# Nanobody replacements at the surface of a RelE/ParE family toxin

The target is a RelE/ParE family toxin from a type II toxin-antitoxin system of Chromatiaceae, or possibly one domain of that protein. Its binding site is largely helical, mixing hydrophobic and charged side chains, with a strand and loops at the margins. The binder is a 113-residue nanobody.

Target sequence: MRVHWHPSARDEADLAAAFYQRQREGLGRRFLDSLDDAVARASARPGIYPTLAPGIRKCRLKTFPYALVFRGEREIQILAVMHARRTPDYWRNRA

Starting nanobody: QVQLVESGGGLVQPGRSLRLSCAASGYNSVIFYAAWYRQAPGKQRELVASIFRNGIADYADSVKGRFTISRDNGKNTVYLQMNSLKPEDTAVYYCNVGSSKYWGQGTQVTVSS

This is the structural model for those sequences.
């Protein structure tokens, strides 16, 4: 399964990991482990995840208040690593 | 298929330097985090250094000031510069990237007179 990252989504993941790492040693790695788990789940069964917009779905991370915003079926494009408190459509210009 | 290949190990005298490399191929996602571990005979594998994609790095106390982890994001390659090597640094060194379950085969570093 190919996974493609919008540059802004990569930056969001970097920023979140840095934020958690500054809170406690090891926490940035735990965030990234949770992120990779969410990427794996979205990649394995994209169709089970709720739709945010036509063709665009959301997969929540298990232990952190973030979600993957993604599109695709056979090839997944990650559009955002979205904090739960952000306006839910800020990523639309990336689609 | 993800493959991690470590290289750059060898036999060196105390006080000398080595540079380890870890090349990741077949990795179809972004590498946000990478780390070097080492395992000496009869000991558990221990974290030596880690680095985030944005450059934030952390080190085991035993190597601070002597080792430097770095990465080339364009090449999916991670490096460990090991200066002022000591006999207690003797171990097999392994890289681990992201949350992938893959580890490289390891590269032997031996520091001895």
């Amino acid at each position: 399964m190919r996974v493609h990252w919008h540059p802004s989504a990569r930056d969001e993941a970097d920023l979140a990991a840095a934020f958690y790492q500054r809170q406690r040693e090891g926490l940035g790695r735990r965030f990234l482990d949770s992120l990779d788990d969410a990427v794996a789940r979205a990649s394995a069964r994209p169709g089970i995840y709720p739709t945010l917009a036509p063709g665009i779905r959301k997969c929540r991370l298990k232990t952190f208040p973030y979600a993957l915003v993604f599109r695709g079926e056979r090839e997944i494009q990650i559009l955002a690593v979205m904090h739960a408190r952000r306006t839910p459509d800020y990523w639309r210009n990336r689609a | 298929q993800v493959q991690l290949v470590e290289s750059g190990g060898g036999l060196v005298q105390p006080g000398r330097s080595l540079r380890l490399s870890c090349a990741a191929s077949g990795y179809n996602s972004v590498i946000f985090y990478a780390a070097w571990y080492r395992q000496a005979p009869g000991k558990q594998r221990e974290l030596v250094a880690s680095i985030f994609r944005n450059g934030i790095a952390d080190y085991a106390d035993s190597v601070k000031g002597r080792f430097t982890i770095s990465r080339d994001n364009g090449k999916n390659t991670v490096y460990l510069q090991m200066n002022s090597l000591k006999p207690e640094d003797t171990a097999v060194y392994y890289c681990n990237v992201g949350s992938s379950k893959y580890w490289g085969q390891g590269t032997q570093v031996t520091v001895s007179s």

All structures and binding outcomes here come from computation, and none has been measured. Numbering is sequential along each chain and follows no antibody scheme. Every replacement is in the nanobody, and each candidate is built on and compared with the working design, the best one up to that point.

## CDR2 at target D14, with neighboring loops

The first candidate carries N54I in CDR2 and S100A in CDR3. N54 grazes target D14 and A18, while S100 has no steady partner. Predicted binding is stronger, and both replacements enter the working design. I54 rests against D14, and A100 brushes target R29 and D33. The larger nonpolar surface at 54 may improve the fit, although the two effects cannot be separated.

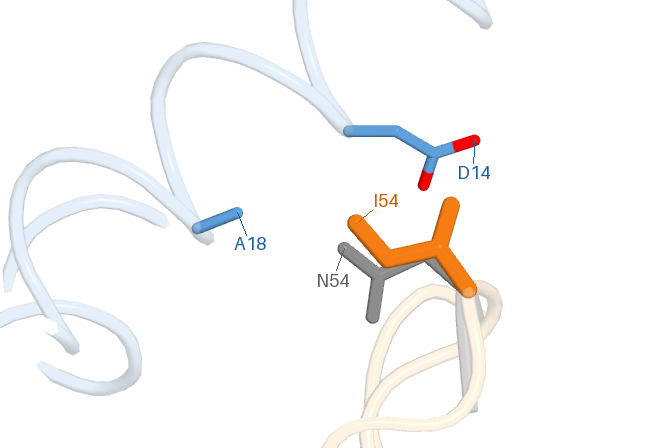
N54I beside target D14 and A18, with the old side chain gray, the new one orange and target residues blue. Dashes in these pictures mark polar contacts in a single prediction; the description keeps to bonds found in a majority of the models.

The next candidate combines Y33K in CDR1 with R53H in CDR2. Y33 lies against target R29, and R53 lies along target R10, despite their like charges, while contacting D14 and forming a salt bridge with it. This pair is far inferior by the score and is dropped. No reliable complex emerges. Plausibly, lysine is repelled by R29, and the shorter, mostly neutral histidine cannot sustain the salt bridge.

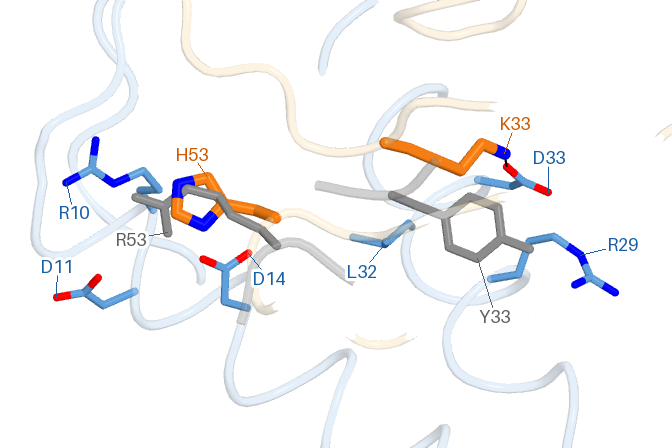
R53H and Y33K with target R10, D14, R29 and D33.

I54W and A100D alter the residue resting on target D14 and the one brushing R29 and D33. The candidate underperforms in silico and is not kept. The nanobody adopts a different pose, in which W54 meets target W5, R10 and D14 and makes a backbone hydrogen bond with D14, while D100 has no lasting contact. The indole may be too bulky for the original arrangement, so its added contacts need not mean a better fit.

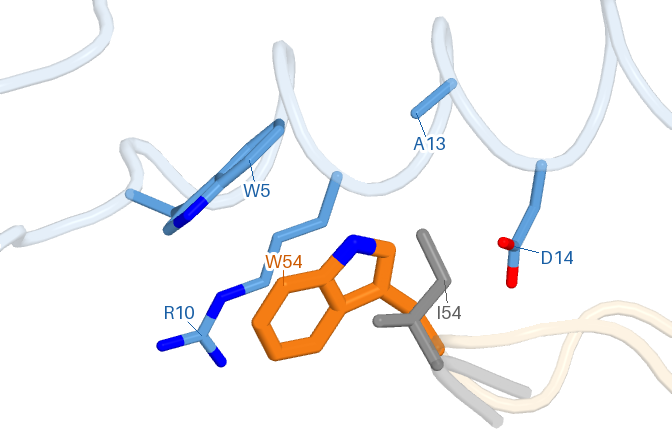
I54W near target W5, R10, A13 and D14, with the old binder superimposed on the new pose.

Within CDR2, R53Y replaces the arginine paired with target D14, and I56L changes the side chain touching target A18. Predicted binding is much weaker, so the working design stands. Y53 still touches D14 but offers no salt bridge, and L56 loses A18. Both charge and side-chain shape may matter here.

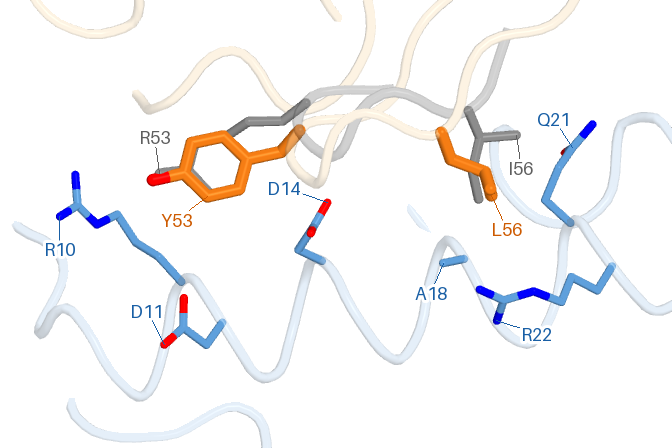
R53Y and I56L with target R10, D14, A18 and Q21.

Y33F removes the hydroxyl from the ring lying on target R29, and A100I enlarges a residue at the edge of the interface. The score is essentially unchanged, and neither is adopted. F33 keeps the R29 contact, which I100 only skims. Nanobody N28 gains a main-chain hydrogen bond with target V3, and nanobody F32 reaches target L35, without net benefit. At this stage the ring at 33 appears sufficient without its hydroxyl.

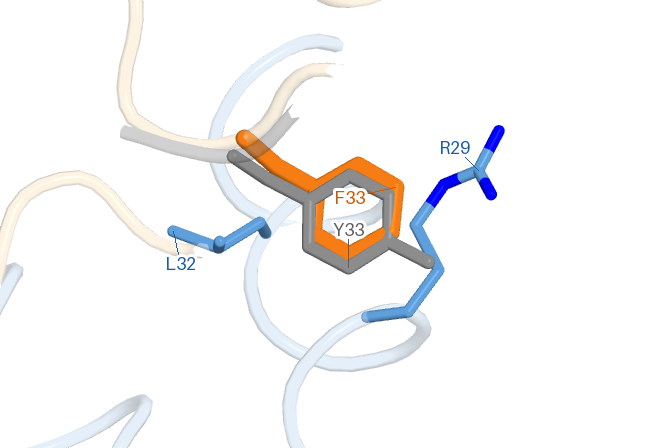
Y33F beside target R29 and L32.

R53Q puts a neutral amide in place of the salt-bridging arginine, alongside A100M at the position brushing target R29 and D33. Together they are expected to hurt considerably and are discarded. Q53 touches target D14, and M100 settles against R29. Since position 100 has accepted isoleucine in a candidate with little net change, the lost charge at 53 is the likelier cause.

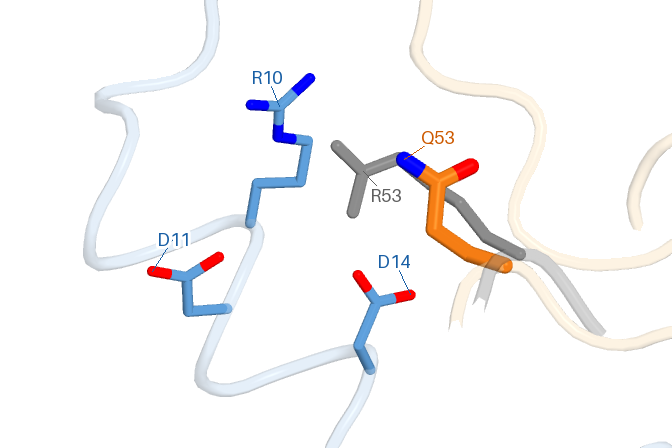
R53Q with target R10, D11 and D14.

Another candidate joins R53W, again at the partner of target D14, to K101Y, at a CDR3 lysine that lightly touches target D36. It underperforms badly in silico and is set aside. The prediction settles on no dependable pose. Each replacement removes a positive charge near an aspartate, which may explain the decline.

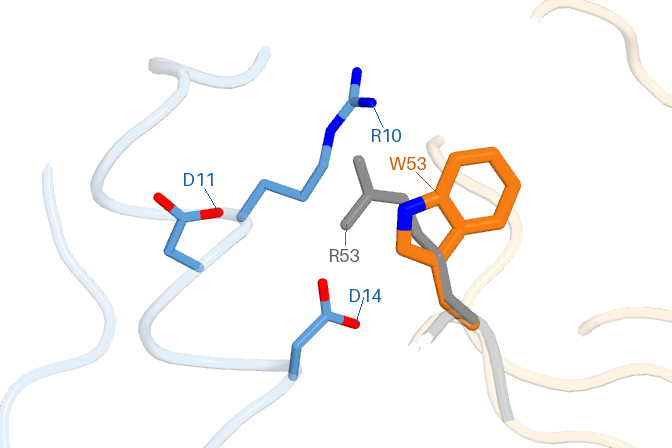
R53W with target R10, D11 and D14.

## The surface around target Q21 and R29

F52L and D58E both fall in CDR2. F52 covers target A17, Q21, G28 and L32, whereas D58 now only grazes Q21. The candidate is superior by the score and becomes the working design. L52 retains just A17 and Q21. E58, longer by a methylene, hydrogen-bonds to Q21 and the backbone of target G26 and forms a salt bridge with R29. These interactions probably outweigh its contact with the like-charged target E25. Elsewhere, nanobody F32 reaches target L35, Y33 touches and hydrogen-bonds to target D33, and R53 loses its close packing with D14 but keeps the salt bridge.

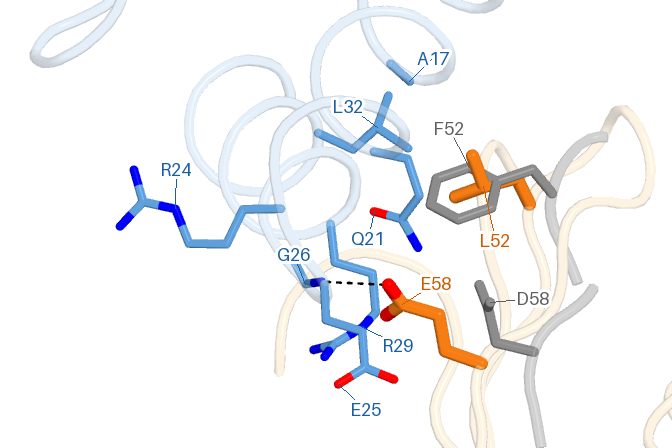
F52L and D58E with target A17, Q21, E25, G26, R29 and L32.

Y33W enlarges the ring that now spans target R29, L32 and D33, and E58D shortens the acid that reaches G26 and R29. Predicted binding weakens, and both are rejected. W33 keeps R29 and L32 but loses D33, and nanobody F32 slips off target L35. D58 still bonds to Q21 and sits near E25, yet misses G26 and R29. Aspartate thus seems to retain the repulsion without the compensating salt bridge.

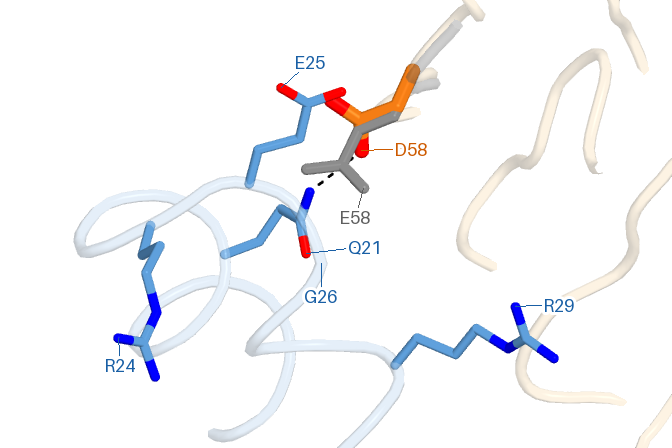
E58D with target Q21, E25, G26 and R29.

## CDR1 and the contacts on either side

F32H changes the CDR1 ring nestled among target W5, R10, A13, D14, L32 and L35. It comes with S99Y, at a CDR3 serine that makes a backbone hydrogen bond with target D36. The result is far inferior by the score and is not carried forward. H32 retains only W5 and L32, and Y99 merely skims D33 and D36, though nanobody R53 regains its packing with D14. A smaller, polar ring probably suits this largely hydrophobic patch poorly, and the lost D36 bond may add to the cost.

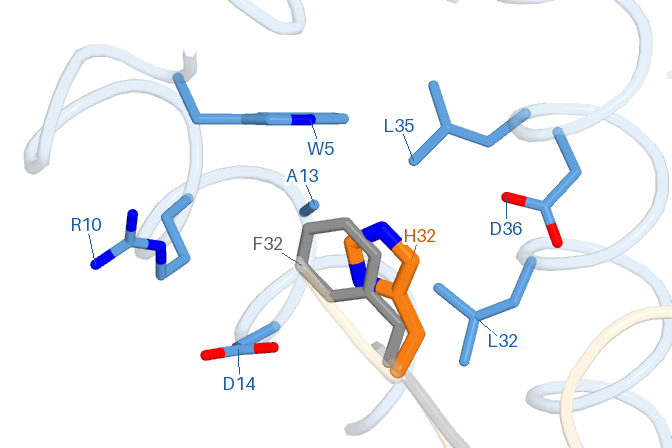
F32H among target W5, R10, A13, D14, L32 and L35.

F32V, at the same ring, is paired with N28T, at a residue in faint contact with target M1, R2 and V3. These replacements are expected to hurt severely, and the working design is retained. No trustworthy pose is obtained. Valine is hydrophobic but presumably too short to fill the space phenylalanine occupies.

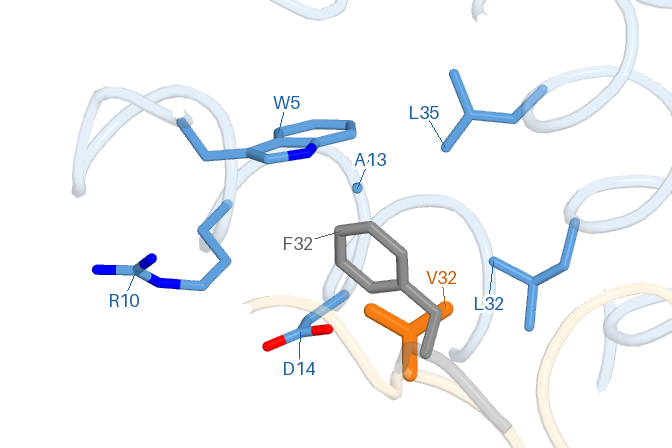
F32V among target W5, R10, A13, D14, L32 and L35.

Y33L and R53Y replace the ring over target R29, L32 and D33 and the arginine bridging to target D14. Predicted binding is far weaker, and the pair is abandoned. The nanobody cannot be placed with confidence. R53Y has already accompanied a large decline, so the cost of leucine itself remains uncertain.

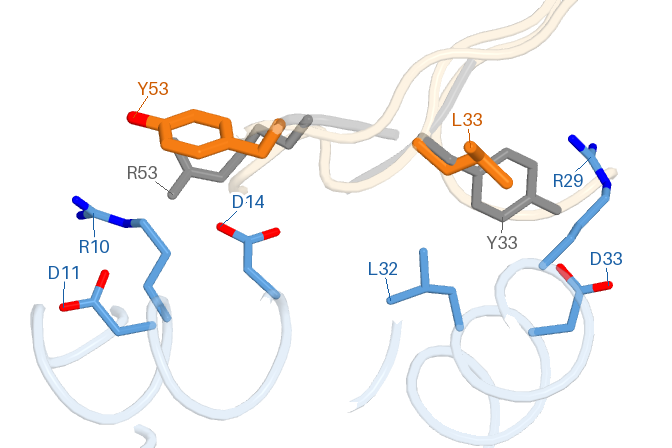
Y33L and R53Y with target R10, D14, R29, L32 and D33.

In CDR2, L52Y puts a ring at the position touching target A17 and Q21, while E58G removes the side chain engaging Q21, E25, G26 and R29. The candidate performs about equally in silico and is not adopted. G58 makes no steady contact, but Y52 extends to target G28 and L32 and hydrogen-bonds to Q21 and the R29 backbone. Nanobody N96 bonds to R29 and R53 packs closer to D14, while F32 loses L35 and Y33 loses L32 and its D33 bond. Tyrosine may compensate for the glutamate by engaging the same region.

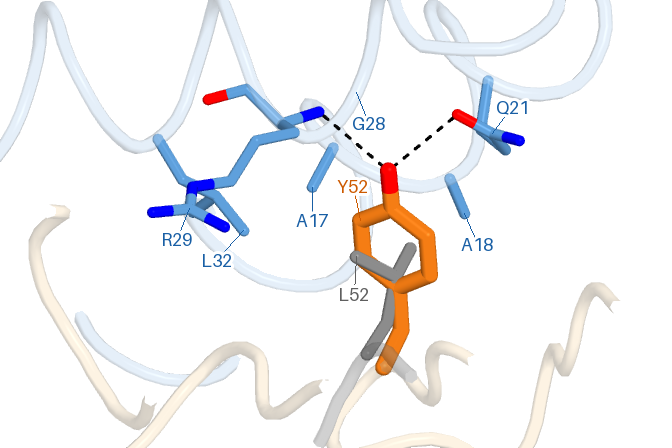
L52Y with target A17, Q21, G28, R29 and L32.

V30T and A34M both lie in CDR1, where V30 rests on target W5 and R10 and A34 has no steady target contact. This candidate outperforms the working design in silico and replaces it. T30 keeps the same partners, M34 gains none, and nanobody L52 loses target Q21. The contacts do not explain the gain, though methionine might support the loop from within the nanobody.

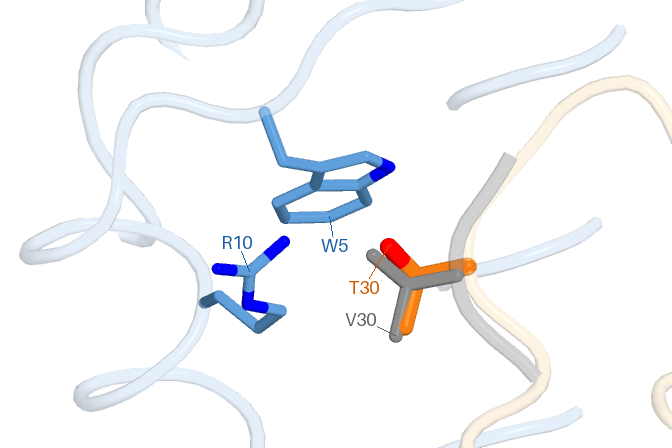
V30T beside target W5 and R10.

F32W enlarges the ring in the patch between target W5 and L35, and G98L adds a side chain where CDR3 grazes target D33 and D36. The combination is inferior by the score and is left behind. W32 keeps the old partners except D14. L98 touches D36, and nanobody Y27 hydrogen-bonds to it, but T30 leaves W5 and R10, and S99 loses its D36 bond. The added bulk appears to displace neighboring contacts.

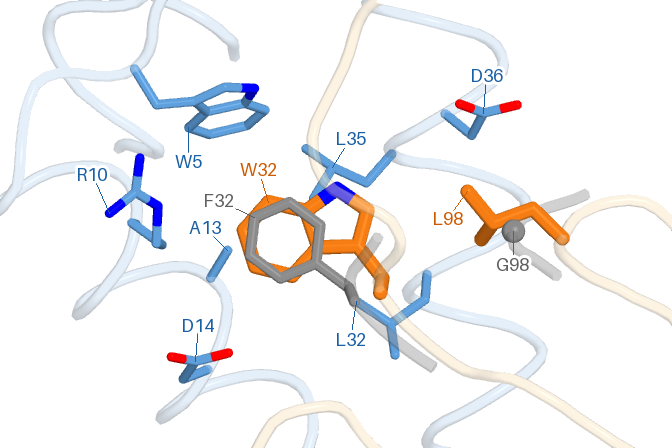
F32W and G98L with target W5, R10, A13, D14, L32, L35 and D36.

Y27N and Y33N exchange CDR1 rings for small amides. Y27 only brushes target D36, whereas Y33 covers R29, L32 and D33. The change is expected to hurt and is not retained. N27 grazes target R2, and N33 keeps only R29. Nanobody S99 trades its D36 bond for one to D33, and the hydrogen bonds from nanobody N28 to V3 and S50 to R29 disappear. Asparagine probably offers too little surface at 33, although Y27N may contribute.

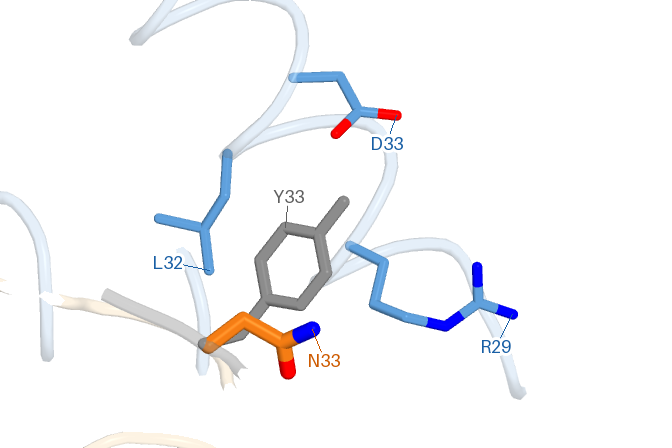
Y33N with target R29, L32 and D33.

T30L alters the residue on target W5 and R10, and R53F replaces the salt-bridge partner of target D14. Predicted binding is much weaker, and neither is kept. L30 holds the same contacts, while F53 touches R10 and makes a backbone hydrogen bond with D14. Nanobody L52 gains target A18 and N96 bonds to R29, but the N28–V3, F32–L35 and Y33–D33 interactions listed earlier weaken through loss of the two hydrogen bonds and the L35 contact. The missing salt bridge is again the likeliest cause.

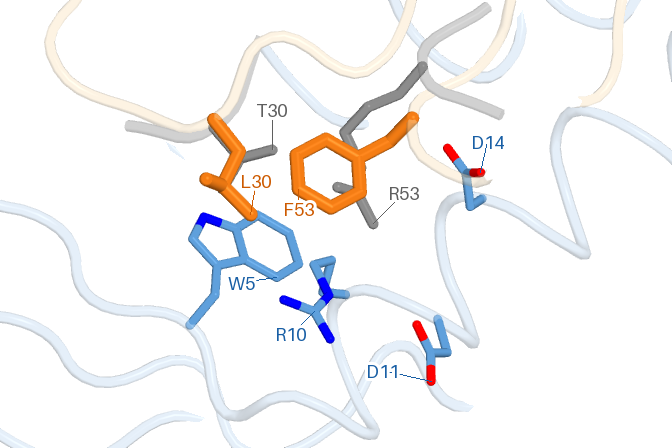
R53F and T30L with target W5, R10, D11 and D14.

## The interface as a whole

The best design carries V30T, A34M, F52L, N54I, D58E and S100A. It is far superior to the starting nanobody by the score, and its interface is predicted with confidence.

Final nanobody: QVQLVESGGGLVQPGRSLRLSCAASGYNSTIFYMAWYRQAPGKQRELVASILRIGIAEYADSVKGRFTISRDNGKNTVYLQMNSLKPEDTAVYYCNVGSAKYWGQGTQVTVSS

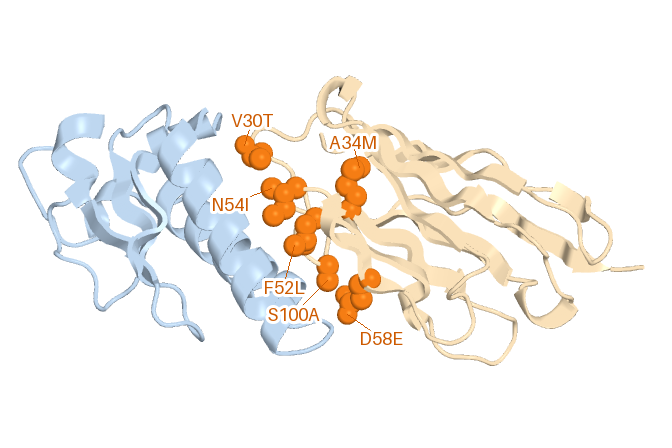
The final complex, with the target pale blue, the nanobody pale orange and side chains that differ from the start as orange spheres.

Because replacements come in pairs, preferences at single positions remain inferences. The predictions most consistently favor arginine at nanobody position 53, opposite target D14, as every candidate lacking it fares much worse. They favor phenylalanine at 32, in the patch lined by target W5, A13, L32 and L35, and tyrosine or possibly phenylalanine at 33, over target R29. Glutamate at 58 has the reach for target G26 and R29, although tyrosine at 52 with glycine at 58 scores comparably.

Around this core, the favored design places threonine at 30 against target W5 and R10, and aliphatic residues at 52, 54 and 56 against target A17, D14 and A18. Hydrogen bonds from nanobody N28, S29, S50 and S99 to target V3, W5, R29 and D36, respectively, complete the interface. The predictions argue against removing the charge at 53, placing small or polar residues at 32, giving up the ring at 33, or introducing tryptophan at 32, 33 or 54.